Designing an antibody Fv against the Pam3 baseplate plug protein gp18

An aspartate sits next to last in the target chain, offering a negative charge on the short tail beyond a helix. The target is a gp18 domain-containing baseplate plug protein of cyanophage Pam3, possibly just one domain of it. All structures and binding effects described here are computed, and none is measured.

Target: MQLVQISAVPSQQFSIPLGGNNYDIKLYSIDGAMAYDLDINSQRLDNNGVWLISGFKMFNDVPLLVYRSQEVNGNLLLQISEDEIPDYTRFGLSQFLYYLTASEAEAYRTVTDL

Starting design: VH: DVQLQESGPSLVKPSQTLSLTCSVTGDTKSRKGWSWIRKFPGNRLEYMGYVKNDGSTNYNPSLKSRISITRDTSKNQYYLDLNSVTTEDTATYYCANYGYSYWGQGTLVTVSA VL: DIVLTQSPATLSVTPGNSVSLSCRASQSVYFFLHWYQQKSHESPRLLIKAATTRLSGIPSRFSGSGSGTDFTLSINSVETEDFGMYFCQQLLGFNHTFGGGTKLEIK

Predicted structure:
């Protein structure tokens, strides 16, 4: 797994190469909840400016690429080590964003099949 | 919750194929797949393989040449075939879900001439 | 294959005392590690998933810690029903390997 550096701020946007693909990531707070937008390899340029994922709420234990077809390129997971919900004030303390390769995303699905 | 039950022969001769069935009841549709594990004399556990609901499989590399895990989802039955067995395949065989949170009670298989 | 080495092989304890069981991986498995209990003539029972998460119905005296290569199962105030075998399993590799086990027995 690869750590994706994120800041403890209410809103941030950045681009990062992960697993041979370019990820555009927005993380932002709405009414005390965390939300995100995601695009991969600027797919929005061929989709009328529409991001691959827009306005999705972050949840504990739910990787950010919610469509299985996109997991072929890996996935992103906010790892939370405390009894908390996603919270930007905890980023870099008890909450860390990781990139998982496709095989690591599979391992994660194994450990969460209860 | 799910319940798992292994069934099949308790005695198999060397060079034959060991065939076991895992029968699953309960909330099977919320599970992602099914695994086979065996326990040798001396308390050593070995992962054998799994089959997922989409039909994809994964096998322990040491068994890959002689193992097959298949499914009949209409019956909620999952099958282990292990070819060309030897006395070293004597073990208690378990099935479990893909996440290993539910296990069958196990079935002892002895490989003996 | 990722090798898991459990120590000690046997641990003798008087009920009421606390113990720690070690599992070491040959390479990082991050948090992709399970802990199991297996009593005589029973199936393995998953105690701890993903290194630290206790399953529903598991007594609070069991806890898991560690990440990467070094993992610990702790049992606070061992009870008579806790004696038996304990195994770790990693799920990062394609071969979901188990450790050799630790036998917990009455002193």
């Amino acid at each position: 797994m690869q750590l994706v550096q994120i800041s403890a701020v209410p809103s941030q946007q950045f681009s990062i190469p992960l697993g041979g693909n370019n990820y555009d990531i927005k993380l932002y707070s709405i009414d005390g909840a965390m939300a995100y937008d995601l695009d991969i390899n600027s797919q929005r340029l061929d989709n009328n400016g529409v991001w691959l994922i827009s306005g999705f709420k972050m949840f504990n234990d739910v990787p950010l690429l919610v469509y299985r077809s996109q997991e072929v390129n890996g996935n992103l997971l906010l790892q939370i080590s405390e009894d908390e919900i996603p919270d930007y004030t905890r980023f870099g303390l008890s909450q860390f964003l990781y990139y998982l390769t496709a095989s690591e995303a599979e391992a994660y699905r194994t450990v969460t099949d209860l | 919750d799910v319940q798992l039950q292994e069934s099949g022969p308790s005695l198999v001769k060397p060079s034959q194929t060991l065939s076991l069935t895992c029968s699953v009841t309960g909330d099977t549709k919320s599970r992602k797949g099914w695994s086979w594990i065996r326990k040798f004399p001396g308390n050593r556990l070995e992962y054998m393989g799994y089959v997922k609901n989409d039909g994809s499989t994964n096998y322990n590399p040491s068994l890959k040449s002689r193992i097959s895990i298949t499914r009949d989802t209409s019956k909620n039955q999952y099958y282990l075939d292990l070819n060309s067995v030897t006395t070293e395949d004597t073990a208690t065989y378990y099935c479990a879900n893909y996440g290993y949170s539910y296990w069958g009670q196990g079935t002892l298989v002895t490989v003996s001439a | 294959d990722i090798v898991l080495t459990q120590s000690p092989a046997t641990l003798s304890v008087t009920p009421g005392n606390s113990v720690s069981l070690s599992c070491r991986a040959s390479q990082s498995v991050y948090f992709f590690l399970h802990w199991y209990q297996q009593k005589s003539h029973e199936s393995p029972r998953l105690l701890i998933k993903a290194a630290t998460t206790r399953l529903s119905g598991i007594p609070s005296r069991f806890s898991g810690s560690g990440s990467g290569t070094d993992f610990t199962l702790s049992i606070n105030s061992v009870e008579t029903e806790d004696f038996g075998m304990y195994f770790c399993q990693q799920l990062l590799g394609f071969n979901h390997t188990f450790g050799g086990g630790t036998k917990l027995e009455i002193k």

H: and L: mark the binder's heavy and light chains, and unprefixed residues are the target's. Numbering is sequential along each chain. The starting design lies against the helical stretch A102 to V111, the tail residues D113 and L114, and M1. Each round edits the parent sequence, the best design so far.

Round 1. What do H:R31I in CDR-H1 and L:L91Y and L:F94Y in CDR-L3 do together? Result: The variant scores below the parent sequence. H:R31 hydrogen-bonds to the L114 backbone, which an isoleucine side chain cannot do, and tyrosine may crowd the place where L:L91 rests on T110 and V111. L:F94 has no steady contact to lose. The variant has no reliable pose, so these explanations are tentative.

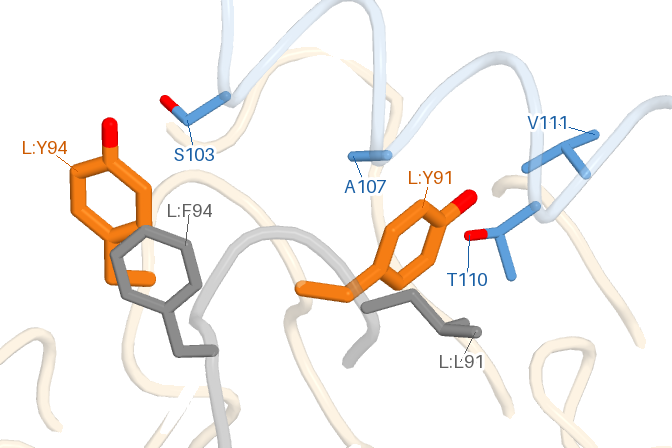
L:L91Y and L:F94Y near S103, A107, T110 and V111, with old side chains gray, new ones orange and target residues blue. These views use one predicted model apiece and draw its polar contacts as dashes; a bond that most other predictions lack is treated as absent in the text.

Round 2. How do L:Y30I and L:F31L in CDR-L1 fare alongside L:L92M? Result: Predicted binding is weaker. Both original rings lie against M1, with L:Y30 also bonding to its backbone and L:F31 reaching Q79 and Y108, while L:L92 only grazes E104 and A107. Aliphatic replacements may cover this surface less well, though their placement is uncertain.

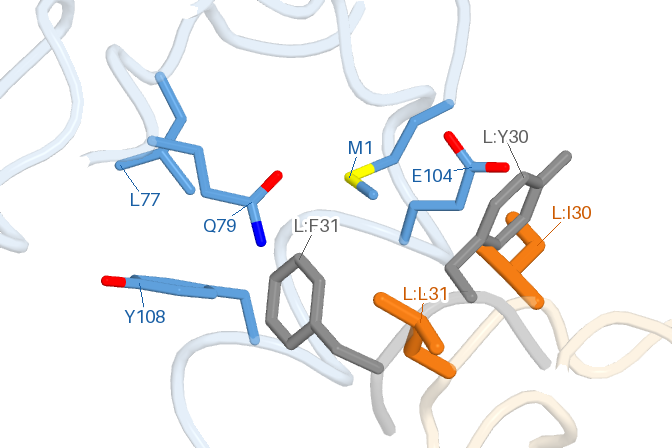
L:F31L and L:Y30I near M1, Q79 and Y108.

Round 3. What about H:G99T alone, in CDR-H3? Result: The design is less likely to bind, by the model. The glycine backbone hydrogen-bonds to D113. A branched side chain could disturb that arrangement in this sequence, but no dependable pose shows how.

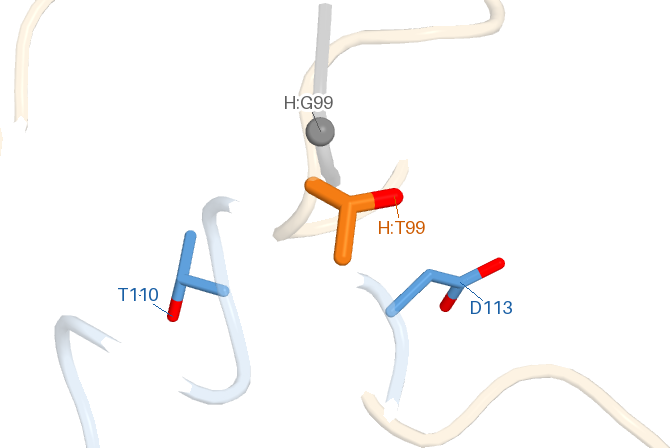
H:G99T beside T110 and D113.

Round 4. What follows from H:N97Y, L:F32Y and L:L92F? Result: Predicted affinity is lower. H:N97 hydrogen-bonds to D113, and L:F32 nestles among M1, A107, Y108 and V111. All three edits add bulk, perhaps too much, but the variant cannot be placed with confidence.

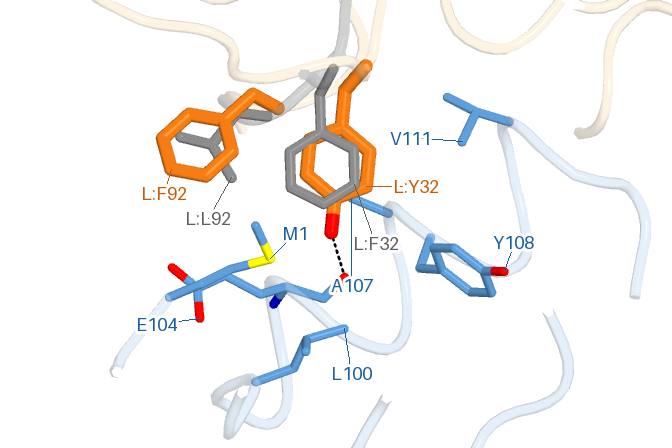
L:F32Y and L:L92F near M1, E104, A107, Y108 and V111.

Round 5. How does the model respond to H:K32R, L:Y30W and L:F32I? Result: This combination scores below the parent sequence. H:K32 lies against D113, and both light-chain rings touch M1. Enlarging one ring and removing the other may spoil that fit, although the pose is unresolved.

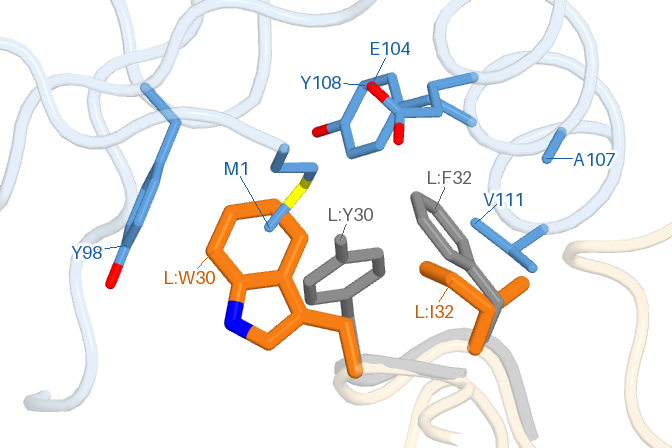
L:Y30W and L:F32I near M1, A107, Y108 and V111, with the variant laid onto the earlier design's pose.

Round 6. What happens when H:G99T joins H:Y98F and L:L92R? Result: Predicted binding is stronger, and all three edits carry forward. L:R92 forms a salt bridge with E104, which leucine only brushed, and its backbone bonds to S103. H:F98 gives up the tyrosine's hydrogen bonds to E106 and T110 but rests against both. H:T99 trades the backbone bond to D113 for packing on T110 and D113. Nearby, H:K32 replaces H:R31 in bonding to L114. Since H:G99T alone scored lower, its companions seem to offset it or change its effect.

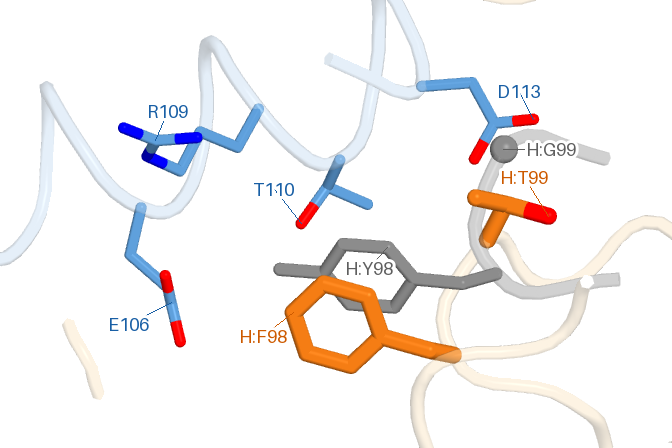
H:Y98F and H:G99T beside E106, R109, T110 and D113.

Round 7. What does the reversal L:R92L do? Result: Predicted affinity is far lower. Leucine cannot pair with the carboxylate of E104, and the model no longer settles on a pose. This single edit shows that the arginine matters here, probably through its charge.

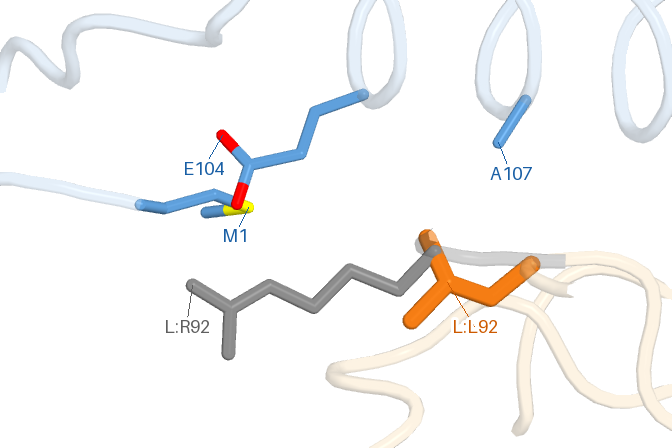
L:R92L near M1, E104 and A107.

Round 8. And if L:R92L comes with H:F98K and L:F94L? Result: The variant scores far below the parent sequence and has no reliable pose. Besides the arginine, it loses one ring from E106 and T110 and another that now touches A102 and S103. L:R92L alone causes a large drop, so little can be said of the other edits.

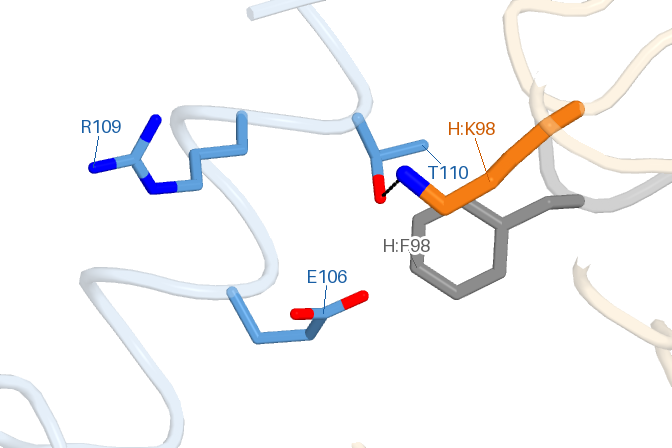
H:F98K near E106, R109 and T110.

Round 9. Where do H:K32R, the framework edit L:K49R, and L:F94L lead? Result: The design is much less likely to bind, by the model. H:K32 and L:K49 bond to the backbones of L114 and V111, respectively. Arginine keeps their charge but changes their reach, and leucine offers A102 and S103 less surface. Without a trustworthy pose, the cause stays open.

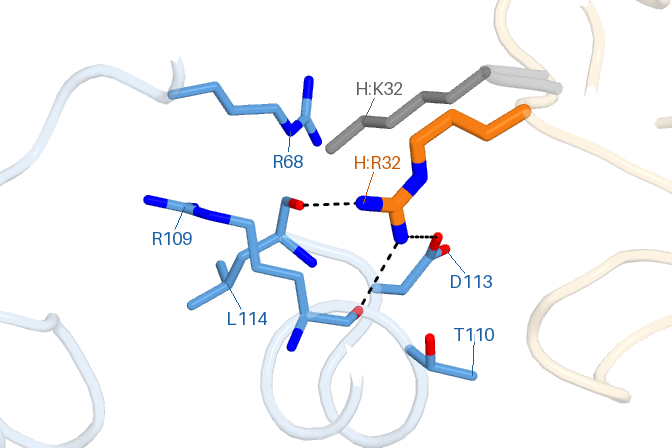
H:K32R near R109, T110, D113 and L114.

Round 10. What comes of H:T99V, L:Y30F and, in CDR-L2, L:A50T? Result: Predicted binding is much weaker. H:T99 loses its hydroxyl beside D113, L:Y30 loses the one that probably bonds to M1, and L:A50 grows where it already meets V111. Any of these could matter, and the variant's placement is uncertain.

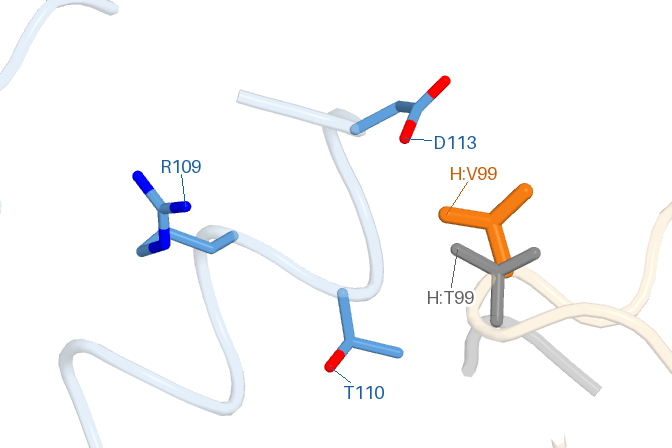
H:T99V beside R109, T110 and D113.

Round 11. How do H:K52R in CDR-H2, L:H34Q and L:H96R fare? Result: The variant scores above the parent sequence and takes its place. L:R96 hydrogen-bonds to T110, where histidine had no steady contact. H:R52 keeps the lysine's salt bridge to E106 and its proximity to the like-charged R68. L:Q34, like the histidine before it, only skims V111. The new bond is a plausible contributor, but the edits are not separated.

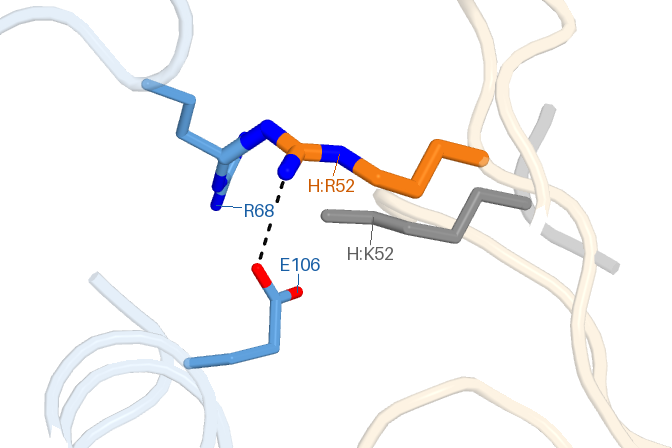
H:K52R near R68 and E106.

Round 12. What is the effect of L:F94W alone? Result: Predicted affinity is far higher, and the edit is kept. Phenylalanine by now barely reaches S103, whereas tryptophan spreads over A102, S103 and E106. In the heavy chain, H:D54 gains a salt bridge and H:S56 a hydrogen bond with R68. The broad indole appears to fill a gap and may help seat the whole Fv.

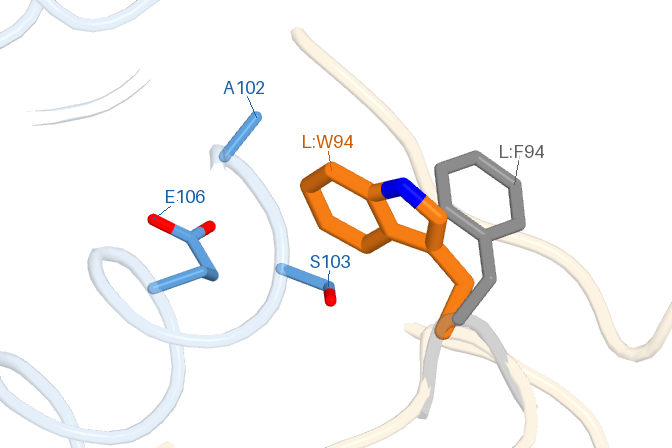
L:F94W beside A102, S103 and E106.

Round 13. What happens with H:T99S, L:Y30N and L:W94F? Result: Predicted binding is far weaker. L:F94 reaches only S103, H:S99 hardly meets D113, and L:N30 keeps the bond to M1 without the packing. The salt bridges from H:D54 to R68 and H:K32 to D113 also disappear. Given the previous round, losing tryptophan probably explains much of the drop.

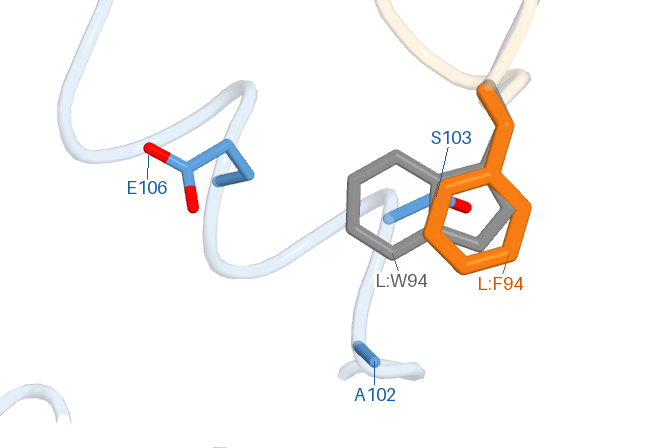
L:W94F beside A102, S103 and E106.

Round 14. How does L:K49Y play out? Result: The design is less likely to bind, by the model. Tyrosine exchanges the lysine's bond to the V111 backbone for packing on L114, which H:T99 and L:L46 now touch too. H:K32 loses its bond to the D113 backbone, and H:D54 its bridge to R68. The added packing apparently does not repay these polar losses.

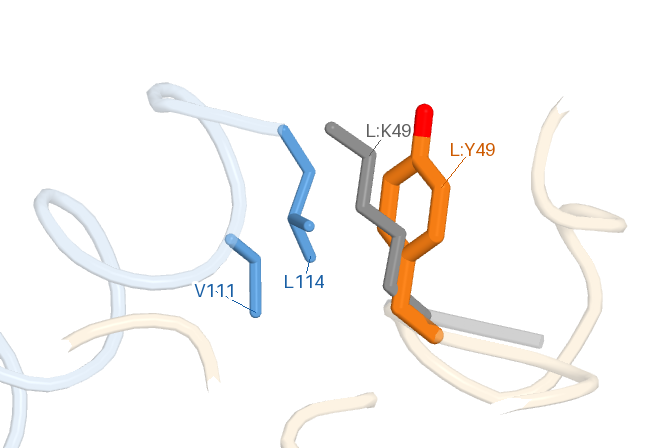
L:K49Y near V111 and L114.

Round 15. What do H:K32P, H:D54S and H:F98L do together? Result: The variant scores far below the parent sequence. Proline makes none of the lysine's contacts with D113 and L114, and leucine scarcely reaches E106 and T110. H:S54 bonds to E71 in place of the salt bridge with R68, and H:S56 switches likewise. The loss may be shared among all three sites.

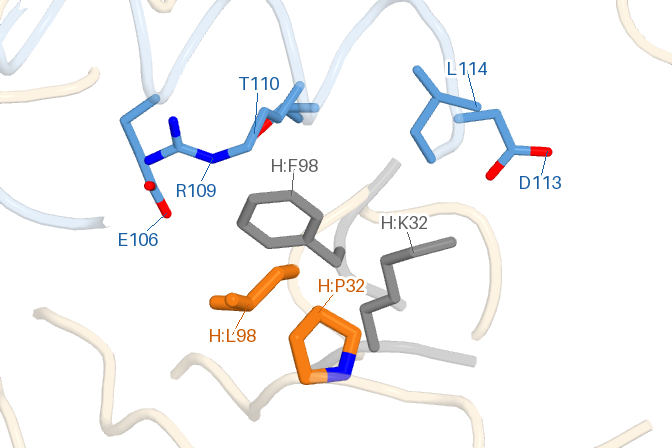
H:F98L and H:K32P near E106, T110, D113 and L114.

Round 16. What does L:R96A change? Result: Predicted affinity is lower. The arginine now bonds to both T110 and the E106 backbone, and alanine reaches neither. This supports a role for a long hydrogen-bond donor here.

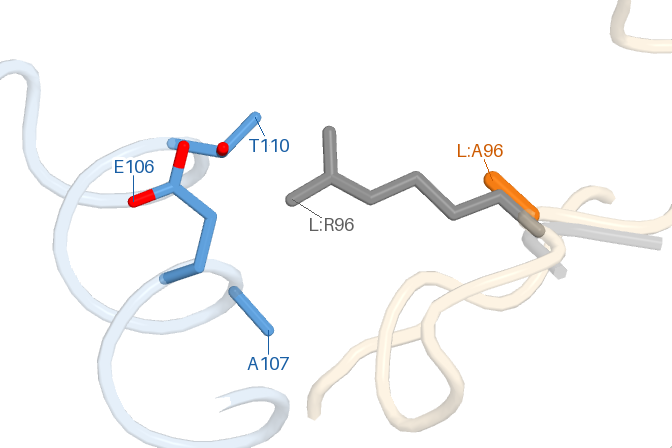
L:R96A near E106, A107 and T110.

Round 17. How does L:W94H compare? Result: Predicted binding is much weaker. Histidine only grazes S103, leaving A102 and E106 uncovered, and L:R96 loses its bond to E106. As with phenylalanine, a single ring seems too small to span the patch.

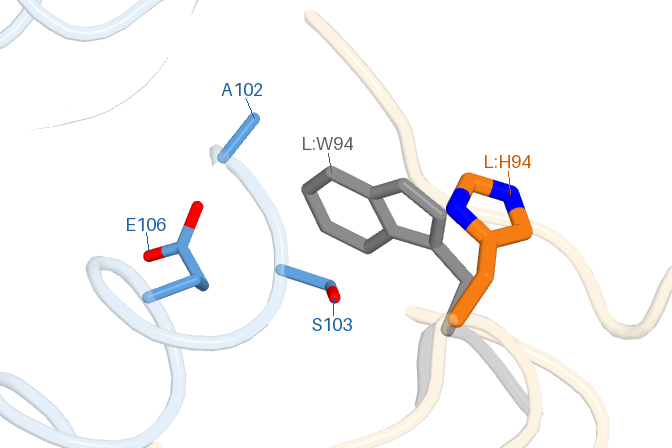
L:W94H beside A102, S103 and E106.

Round 18. What follows from H:Y100H, L:F31V and L:F32N? Result: The variant scores far below the parent sequence, with no dependable pose. H:Y100 rests on T110, while both phenylalanines cover M1 and Y108. Smaller or more polar replacements probably lose that packing, though no edit can be singled out.

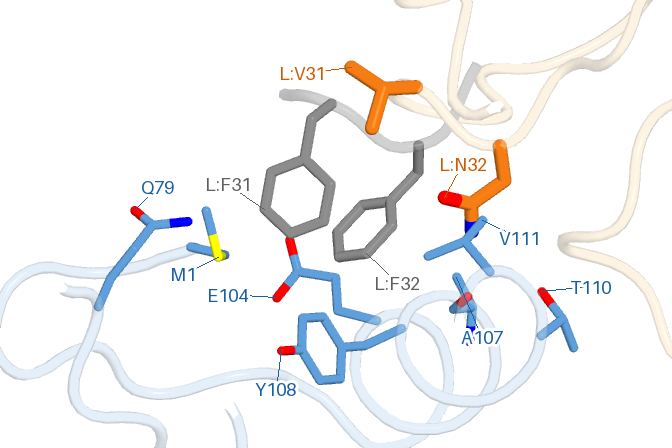
L:F32N and L:F31V near M1, E104, A107 and Y108.

The best design is the one from round 12, carrying H:K52R, H:Y98F, H:G99T, L:H34Q, L:L92R, L:F94W and L:H96R. It scores far above the start, and the model is confident of its interface.

Final design: VH: DVQLQESGPSLVKPSQTLSLTCSVTGDTKSRKGWSWIRKFPGNRLEYMGYVRNDGSTNYNPSLKSRISITRDTSKNQYYLDLNSVTTEDTATYYCANFTYSYWGQGTLVTVSA VL: DIVLTQSPATLSVTPGNSVSLSCRASQSVYFFLQWYQQKSHESPRLLIKAATTRLSGIPSRFSGSGSGTDFTLSINSVETEDFGMYFCQQLRGWNRTFGGGTKLEIK

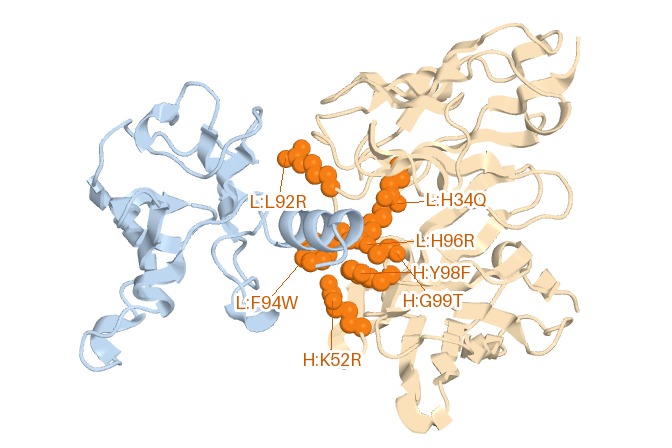
The final complex, with the target pale blue, the binder pale orange and side chains that differ from the start as orange spheres.

What does this target want from a binder? The predictions most clearly favor a broad ring at L:W94 over A102, S103 and E106, a positive charge at L:R92 facing E104, and a long donor at L:R96 reaching T110. Single edits support each of these and, more modestly, L:K49 beside the V111 backbone.

With evidence only from combined edits, they also favor aromatics at L:Y30, L:F31 and L:F32 around M1 and Y108, and at H:F98 and H:Y100 against T110. Complementary charges complete the modelled interface: H:K32 with D113, H:R52 with E106, and H:D54 with R68. The predictions discourage shrinking these rings, removing the charged partners, or trading polar anchors near the tail for hydrophobic bulk.